# A Nanobody on a Helical Surface: Notes on Interface Design

A glutamine flanked by phenylalanines is an unusual handhold: a polar side chain in a greasy stretch of helix. It belonged to the target studied here, an OmpH family outer membrane protein from Gammaproteobacteria, whose sequence may be one domain of the whole. The binder was a nanobody, a single antibody domain that reaches its target mainly through three loops, CDR1 to CDR3.

Target sequence: MKTKIALFLGLLLTANVSFAELKIGFVNIPAVLEKAPQAEKAKKRLEQEFSPRDKQLVAQQKEIQSKEERMTRDGAVMGDAERSNLEKDILNKKRDAKRSQQEFSEDFNARRNEELGKLQRRIVEAIRAIAKDQHFDLLLTDGVIYASEQIDVTAQVQQKLLTMPE

Starting nanobody: QVKLQQSGGGLVQPGGSLRLSCAASESIFFMDPMGWYRQAPGNQRELVATIGGGAIINYADSVKGRFTISRDNAKNTVYLQMNNLEPGDTAVYYCNLEGDGLVTPGKTYWGQGTQVTVSS

Co-folded model of the target and the binder:
């Protein structure tokens, strides 16, 4: 007599639901800018370019101050013509200094904006390289109240900038 | 991290003079404004003077003609010469630096404060 044992093979179908996961990160742009070697080089270029004009403006202000002190010290005992001439000279020098300061400020702001534009392009390039290498779907910067250390790539962007040209 | 170290305050009689100094711990970008503020007890901190690049200087109306701000970039130091001091000038004076002329959101740095007392 042959006894057949039927083996029940229970196939448990486990439905694995896979959700596409977004890889989201954070970049602290102010922290990147603070340590960027390209930012330090831009400061150096601007300092070299504008330092001579800055010194001239400082000398103009010192001259005006000296003349005002002379007016305060000696004005009451000057002859009318001398006092009038010094007062006119002070007013003329103040007008000239103000014009020179406005021109200096305008020229500096134009050059600063040009340097910031170059720096911004460099930072965007570094961020895009990090995003590509690590497969980020989105990198946020502004309006972020909290980001964990796990998603914060600020240090990696800083390191990428060290390998990039000025 | 810039640190601002102040010195030069004290007690002086009305009509006297004092010179305040504020030295930065690092080289300061010459376009970054520095200045002096003061705070008397029970009052808000108020502007006294600022100096920026190009020797662009501003004074509060209450100190014009009596106070002079100056800057020595080689020493990373800003000065406030205070002449013809009045009892109303009695306050704690704070040095200020508006940081990094290249970055849009600059950092603000404050010195530790220096007491100036004008009394007979």
């Amino acid at each position: 007599m042959k006894t057949k044992i039927a083996l029940f093979l229970g196939l448990l179908l486990t439905a694995n639901v896979s959700f596409a996961e977004l890889k989201i990160g954070f970049v602290n742009i102010p922290a990147v800018l603070e340590k960027a070697p390209q930012a330090e080089k831009a400061k150096k270029r601007l300092e070299q370019e504008f330092s001579p004009r800055d010194k001239q403006l400082v000398a103009q202000q010192k001259e005006i101050q000296s003349k005002e002190e002379r007016m305060t010290r000696d004005g009451a005992v000057m002859g009318d013509a001398e006092r009038s001439n010094l007062e006119k000279d002070i007013l003329n020098k103040k007008r000239d200094a103000k014009r020179s300061q406005q021109e200096f400020s305008e020229d500096f702001n134009a050059r600063r904006n040009e340097e910031l534009g170059k720096l911004q392009r460099r930072i965007v390039e570094a961020i895009r390289a990090i995003a590509k290498d690590q497969h980020f779907d989105l990198l946020l910067t502004d309006g972020v109240i909290y980001a964990s250390e796990q998603i914060d790539v600020t240090a990696q962007v800083q390191q990428k900038l060290l390998t990039m040209p000025e | 991290q810039v640190k601002l170290q102040q010195s030069g305050g004290g007690l002086v009689q009305p009509g006297g003079s004092l010179r305040l100094s504020c030295a930065a711990s690092e080289s300061i970008f010459f376009m970054d404004p520095m200045g002096w503020y003061r705070q008397a007890p029970g009052n808000q901190r108020e502007l006294v003077a600022t100096i920026g690049g190009g020797a662009i200087i501003n004074y509060a109306d209450s100190v014009k003609g009596r106070f002079t701000i100056s800057r020595d970039n080689a020493k990373n130091t800003v000065y406030l010469q205070m002449n013809n001091l009045e009892p109303g000038d009695t306050a704690v004076y704070y040095c200020n630096l508006e940081g990094d002329g290249l970055v849009t959101p600059g950092k603000t740095y404050w010195g530790q404060g220096t007491q100036v007392t004008v009394s007979s």

Residues were numbered sequentially along each chain as shown. The structures and the verdicts on binding alike were computed; nothing was measured in a laboratory.

The glutamine was Gln101, with Phe104 and Phe108 further along its helix. In the starting model, the backbone of the binder's Gly54 and Ala55 (CDR2) hydrogen-bonded to it. The binder's Phe29, Phe30 and Met31 (CDR1) lay against target residues from Lys43 to Asp54 and against the two phenylalanines. In CDR3, Leu102 and Val103 made greasy contacts, and Lys107 formed a salt bridge with the target's Glu34.

Each step below started from the best design so far. It is worth guessing each outcome before reading on.

## Step 1: F29Y and F30V

Both substitutions fell in CDR1. Phe29 had packed against the target's Lys43, Leu46 and Phe108, and Phe30 against Glu47, Phe50 and Asp54. The modelled interface deteriorated, so the starting design was kept. Tyr29 now rested on Lys43 and Glu47, while Val30 only grazed Glu47 and Asp54. Valine's smaller side chain probably filled less of the space beside Phe50, though the pair was tested together.

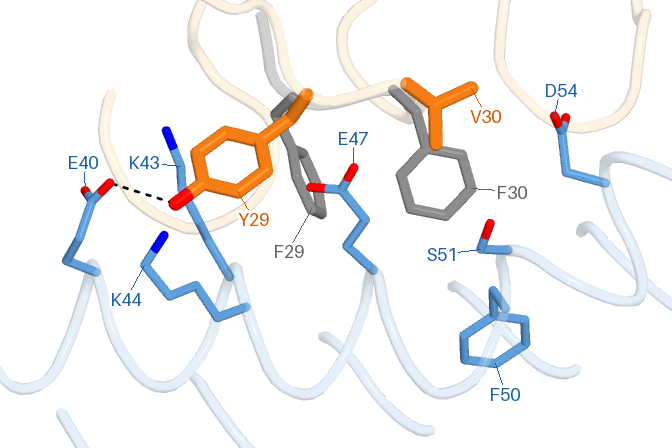
F29Y and F30V near the target's Lys43, Glu47, Phe50 and Asp54, with the old side chains in gray, the new ones in orange and the target's residues in blue. Only one of the repeated predictions is pictured each time, with dashes for its possible hydrogen bonds; a bond that most other predictions lack is treated as absent in the text.

## Step 2: A55P and T104S

Ala55, in CDR2, had packed on the target's Val58 and Gln61 while its backbone hydrogen-bonded to Gln101. Thr104, in CDR3, had no steady contact. The pair was predicted to be severely harmful and was dropped. The model could no longer place the binder with confidence, so no new contacts can be read. Proline has no backbone N–H to offer and is rigid, which may have suited this closely packed loop badly.

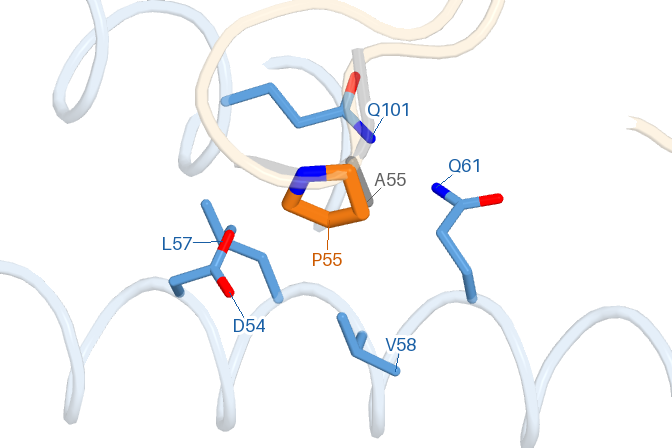
A55P near the target's Val58, Gln61 and Gln101.

## Step 3: M31G and D100T

Met31 had packed on the target's Phe104 and Phe108; Asp100, in CDR3, had touched nothing steadily. With both replaced, the modelled interface deteriorated, and the best design so far stood. Gly31 merely brushed Phe108, and Thr100 made slight contact with Arg112. The salt bridge between the binder's Lys107 and Glu34 also disappeared. The likeliest loss was methionine's greasy side chain, since glycine has none to set against two aromatic rings.

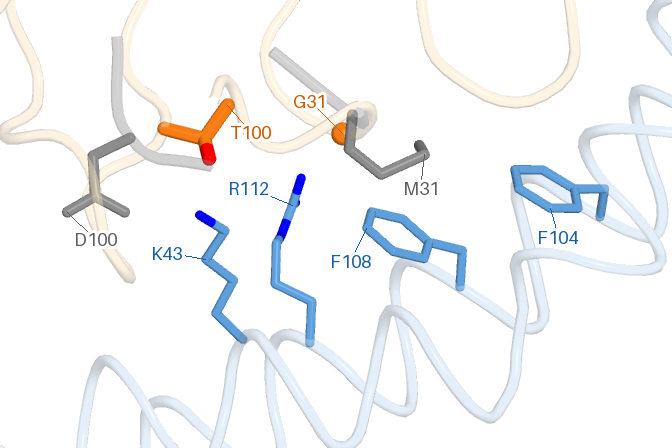
M31G and D100T near the target's Phe104, Phe108 and Arg112.

## Step 4: F30Y and A55G

This step returned to Phe30, packed among Glu47, Phe50 and Asp54, and to Ala55, set against Val58 and Gln61. Tyrosine added a hydroxyl to the first; glycine removed the second's methyl group. The combination was predicted to be strongly harmful and was not carried forward. With no trustworthy placement of the binder, the contacts cannot say which substitution mattered more.

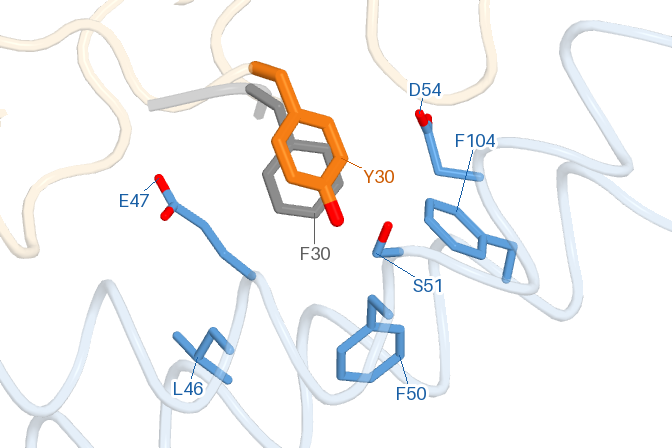
F30Y near the target's Glu47, Phe50 and Asp54.

## Step 5: F30D and A55E

The same two positions now received acids: aspartate in place of Phe30, glutamate in place of Ala55. The modelled interface collapsed, and the earlier design was retained. Again no reliable arrangement emerged. Charge offers a reasonable explanation at position 30, where a new negative group would have faced the target's Glu47 and Asp54.

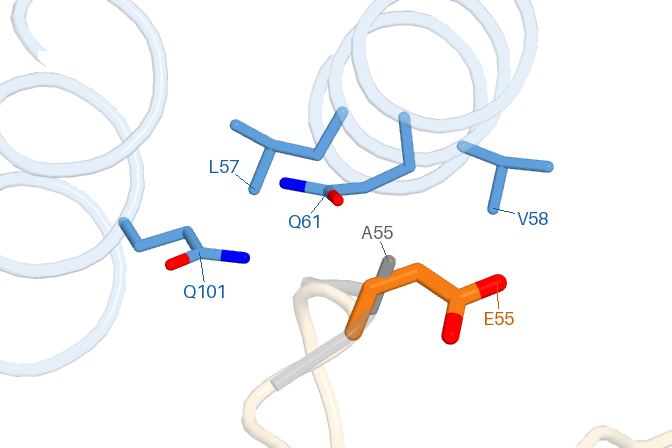
A55E near the target's Val58, Gln61 and Gln101.

## Step 6: D100E and V103G

Both substitutions were in CDR3. Asp100 had no steady partner, while Val103 had packed on the target's Leu33. Together they were predicted to be harmless, leaving the interface about as good as before, and they were not adopted. Glu100 formed a salt bridge with Arg112, and its backbone hydrogen-bonded to Lys43. Gly103 made only faint contact with Leu33 and Leu116. The new charge pairing may have offset the lost greasy contact.

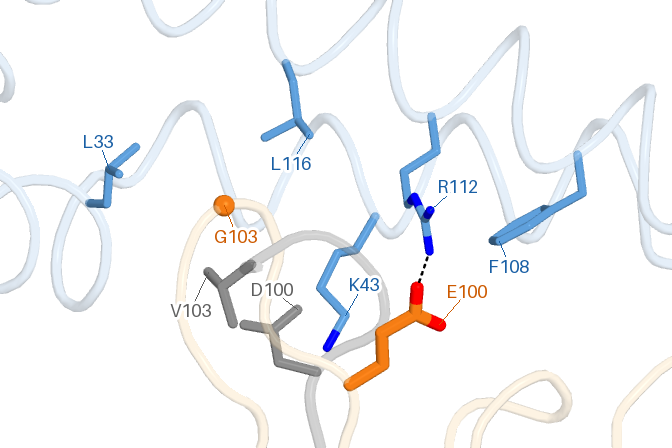
V103G and D100E near the target's Leu33, Lys43, Arg112 and Leu116.

## Step 7: F29Y and L102G

Phe29 had packed on Lys43, Leu46 and Phe108. Leu102 had lain against Lys43 and Leu116, with its backbone hydrogen-bonded to Arg112. This time the modelled interface improved, and both substitutions were carried forward. Tyr29's side chain hydrogen-bonded to the backbone of Lys43, and Gly102 kept its backbone bond to Arg112. Val103 gained packing on Ala42 and Glu115. Tyrosine's hydroxyl plausibly helped by adding a polar contact to an aromatic ring, but the two changes were not separated.

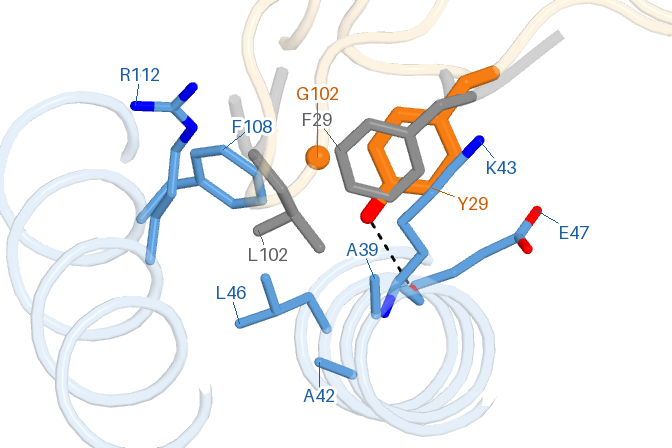
F29Y and L102G near the target's Lys43, Glu47, Phe108 and Arg112.

## Step 8: I57V and T104V

In the best design so far, Ile57 of CDR2 packed on the target's Gln61, and Thr104 of CDR3 packed on Leu33. Valine replaced both. The result was predicted to be neutral, and the existing design was kept. Val57 lost its steady contact, perhaps because it is shorter than isoleucine, while Val104 still rested on Leu33.

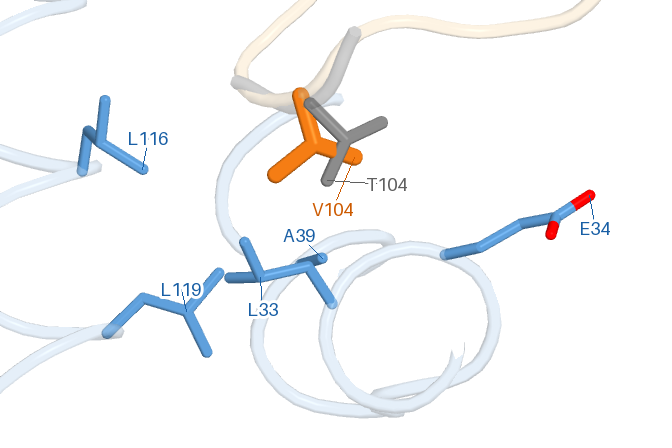
T104V near the target's Leu33, Ala39 and Leu116.

## Step 9: Y29S and I56N

Tyr29 now packed on Lys43 and hydrogen-bonded to its backbone, while Ile56, in CDR2, packed on Gln101. Serine and asparagine took their places. The modelled interface deteriorated, and neither substitution was kept. Ser29 contacted Glu47 instead, through packing and a hydrogen bond, and Asn56 held nothing steadily. Two small polar side chains probably could not replace the packing surface that was lost.

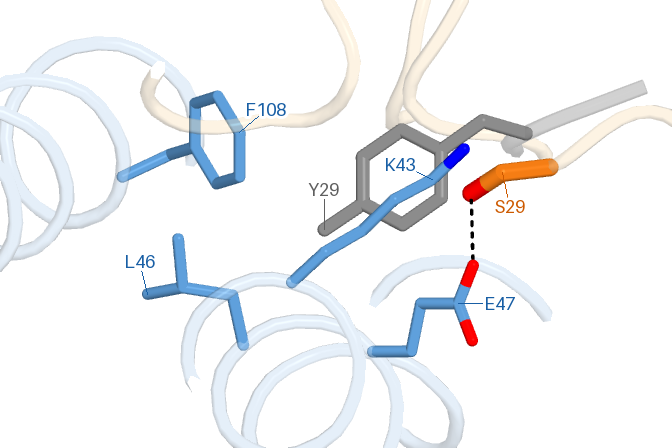
Y29S near the target's Lys43, Glu47 and Phe108.

## Step 10: F30Y and A55S

Phe30 still packed on Glu47, Phe50 and Asp54, and Ala55 on Val58 and Gln61. The hydroxyl-bearing tyrosine was tried again, now with serine at position 55. The pair was predicted to be very harmful and was set aside. Tyr30's side chain hydrogen-bonded to the backbone of Ser51 and packed on Asp54, but no longer on Phe50. Ser55 made only weak contact with Val58 and Gln101. One new hydrogen bond apparently did not repay the lost packing.

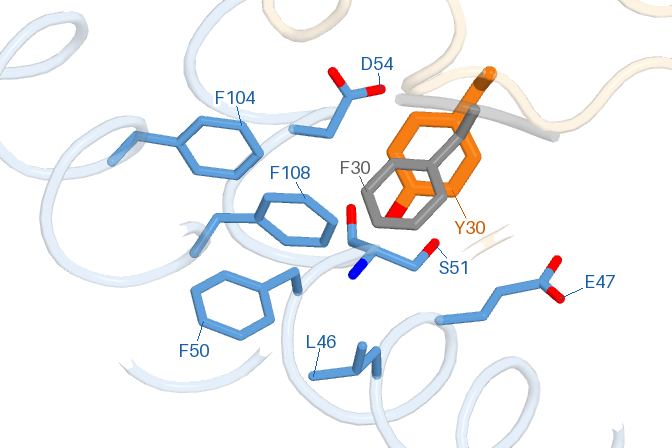
F30Y near the target's Phe50, Ser51 and Asp54.

## Step 11: Y29N and G102A

Tyr29 held Lys43, and Gly102's backbone bonded to Arg112. Asparagine and alanine replaced them, and the modelled interface deteriorated badly; the best design so far remained in place. Asn29 turned to Glu47, while Ala102 retained the backbone bond to Arg112. The loss of the aromatic ring at position 29 is the more visible change, though alanine's share cannot be excluded.

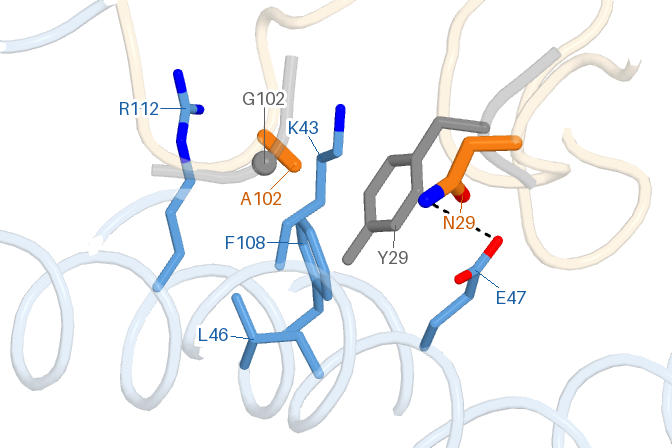
Y29N and G102A near the target's Lys43, Glu47 and Arg112.

## Step 12: Y29E and G54Y

Tyr29 was exchanged for glutamate, and Gly54, whose backbone hydrogen-bonded to the target's Asp54 and Gln101, for tyrosine. The outcome was predicted to be sharply harmful, and the substitutions were discarded. The model gave no dependable binding arrangement. A bulky ring may simply not have fitted where glycine had brought the backbone so near the target.

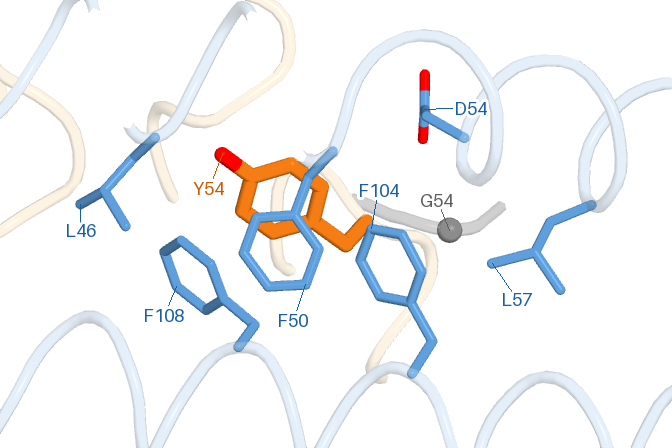
G54Y near the target's Asp54, Leu57 and Phe104.

## Step 13: Y29W and G53W

Tryptophan replaced both Tyr29 and Gly53, a CDR2 residue that had only skimmed the target's Asp54 and Phe104. Despite abundant new contact, the modelled interface deteriorated greatly, and the design was left unchanged. Trp29 packed on Lys43, Glu47 and Phe108; Trp53 packed on Leu57, Gln101, Phe104 and Ser105. Yet the backbone bonds from Gly54 and Ala55 to Gln101 were gone, perhaps because the bulk at position 53 displaced the loop.

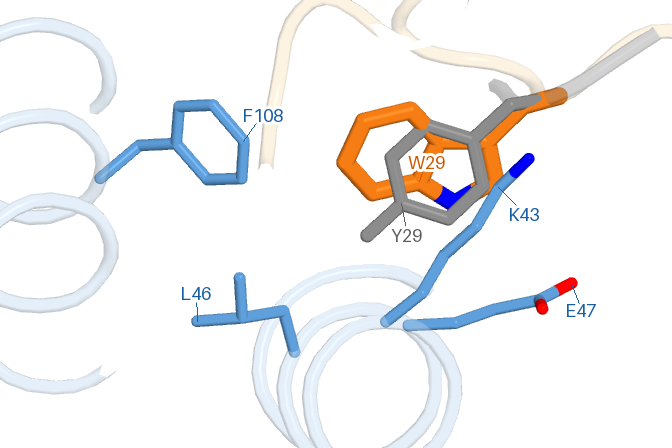
Y29W near the target's Lys43, Glu47 and Phe108.

## Step 14: F30I and P33I

Phe30 packed on Glu47, Phe50 and Asp54, whereas Pro33, also in CDR1, had no steady target contact. Isoleucine was placed at both. The modelled interface improved, and the pair was carried forward. Ile30 kept all three of the old neighbors, Tyr29 gained packing on Phe108, and Asp100 formed a salt bridge with Arg112. Isoleucine is greasy enough to preserve the packing at position 30. Ile33 still touched nothing steadily, so the contacts do not reveal its contribution.

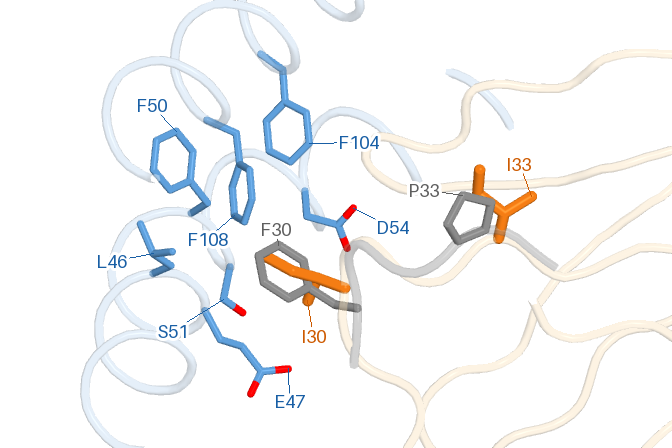
F30I and P33I near the target's Glu47, Phe50 and Asp54.

## Step 15: I30H and G54Y

The new Ile30 was changed to histidine, and Gly54, with its backbone bonds to Asp54 and Gln101, again to tyrosine. The pair was predicted to be profoundly harmful and went no further. No credible placement was obtained. Histidine is more polar than isoleucine and so a poorer match for Phe50, but tyrosine at position 54 could equally have been responsible.

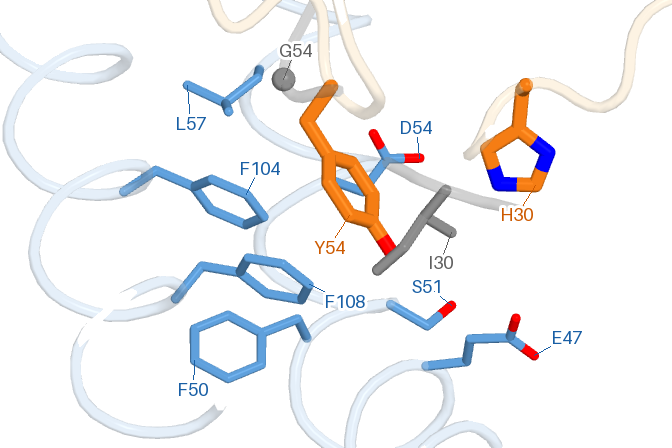
G54Y and I30H near the target's Phe50, Asp54 and Phe104.

## Step 16: G54Y and G102Q

Tyrosine was tried once more for Gly54, this time with glutamine for Gly102, whose backbone bonded to Arg112. The modelled interface fell apart, and the best design so far was unchanged. The binder's position was again uncertain. Added bulk at two glycines whose backbones met the target is a plausible cause.

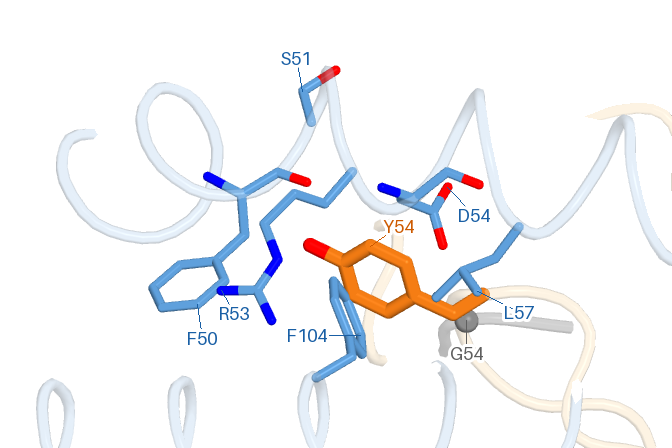
G54Y, laid onto the earlier design's pose, near the target's Phe50, Asp54 and Phe104.

## The final design

The overall best was the design from Step 14, carrying F29Y, F30I, P33I and L102G. Its interface was predicted to be far better than the starting one.

Final nanobody: QVKLQQSGGGLVQPGGSLRLSCAASESIYIMDIMGWYRQAPGNQRELVATIGGGAIINYADSVKGRFTISRDNAKNTVYLQMNNLEPGDTAVYYCNLEGDGGVTPGKTYWGQGTQVTVSS

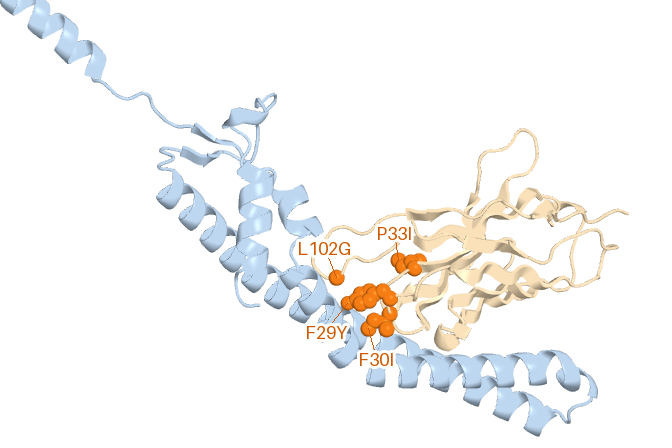
The whole final complex, with the target in pale blue, the binder in pale orange and the side chains that differ from the start as orange spheres.

## What this target wants from a binder

The predictions favored a greasy CDR1 with one well-placed polar group. At position 29, tyrosine served best beside Lys43, Glu47 and Phe108; serine, asparagine, glutamate and tryptophan all appeared in poorer designs, each with a partner substitution. At position 30, isoleucine or phenylalanine suited the space around Phe50, whereas valine, tyrosine, aspartate and histidine came with losses. Methionine at position 31 looked worth keeping against Phe104 and Phe108.

In CDR2, the predictions favored compactness. Tyrosine at position 54 accompanied a severe loss all three times, and each replacement of Ala55, whether smaller, larger or more polar, did too. Keeping Gly54 and Ala55 protected the backbone bonds to Gln101, and bulk at position 53 was best avoided.

CDR3 looked more tolerant in places. Glycine at position 102 was part of an improvement, and an acid at position 100 could pair with Arg112. Val103 packed on Ala39, Ala42, Glu115 and Leu116 in the final model, although glycine there had been harmless alongside D100E in the starting design. Lys107, never substituted, paired with Glu34 and was sensible to retain. Because every step changed two residues, these remain leanings rather than isolated effects.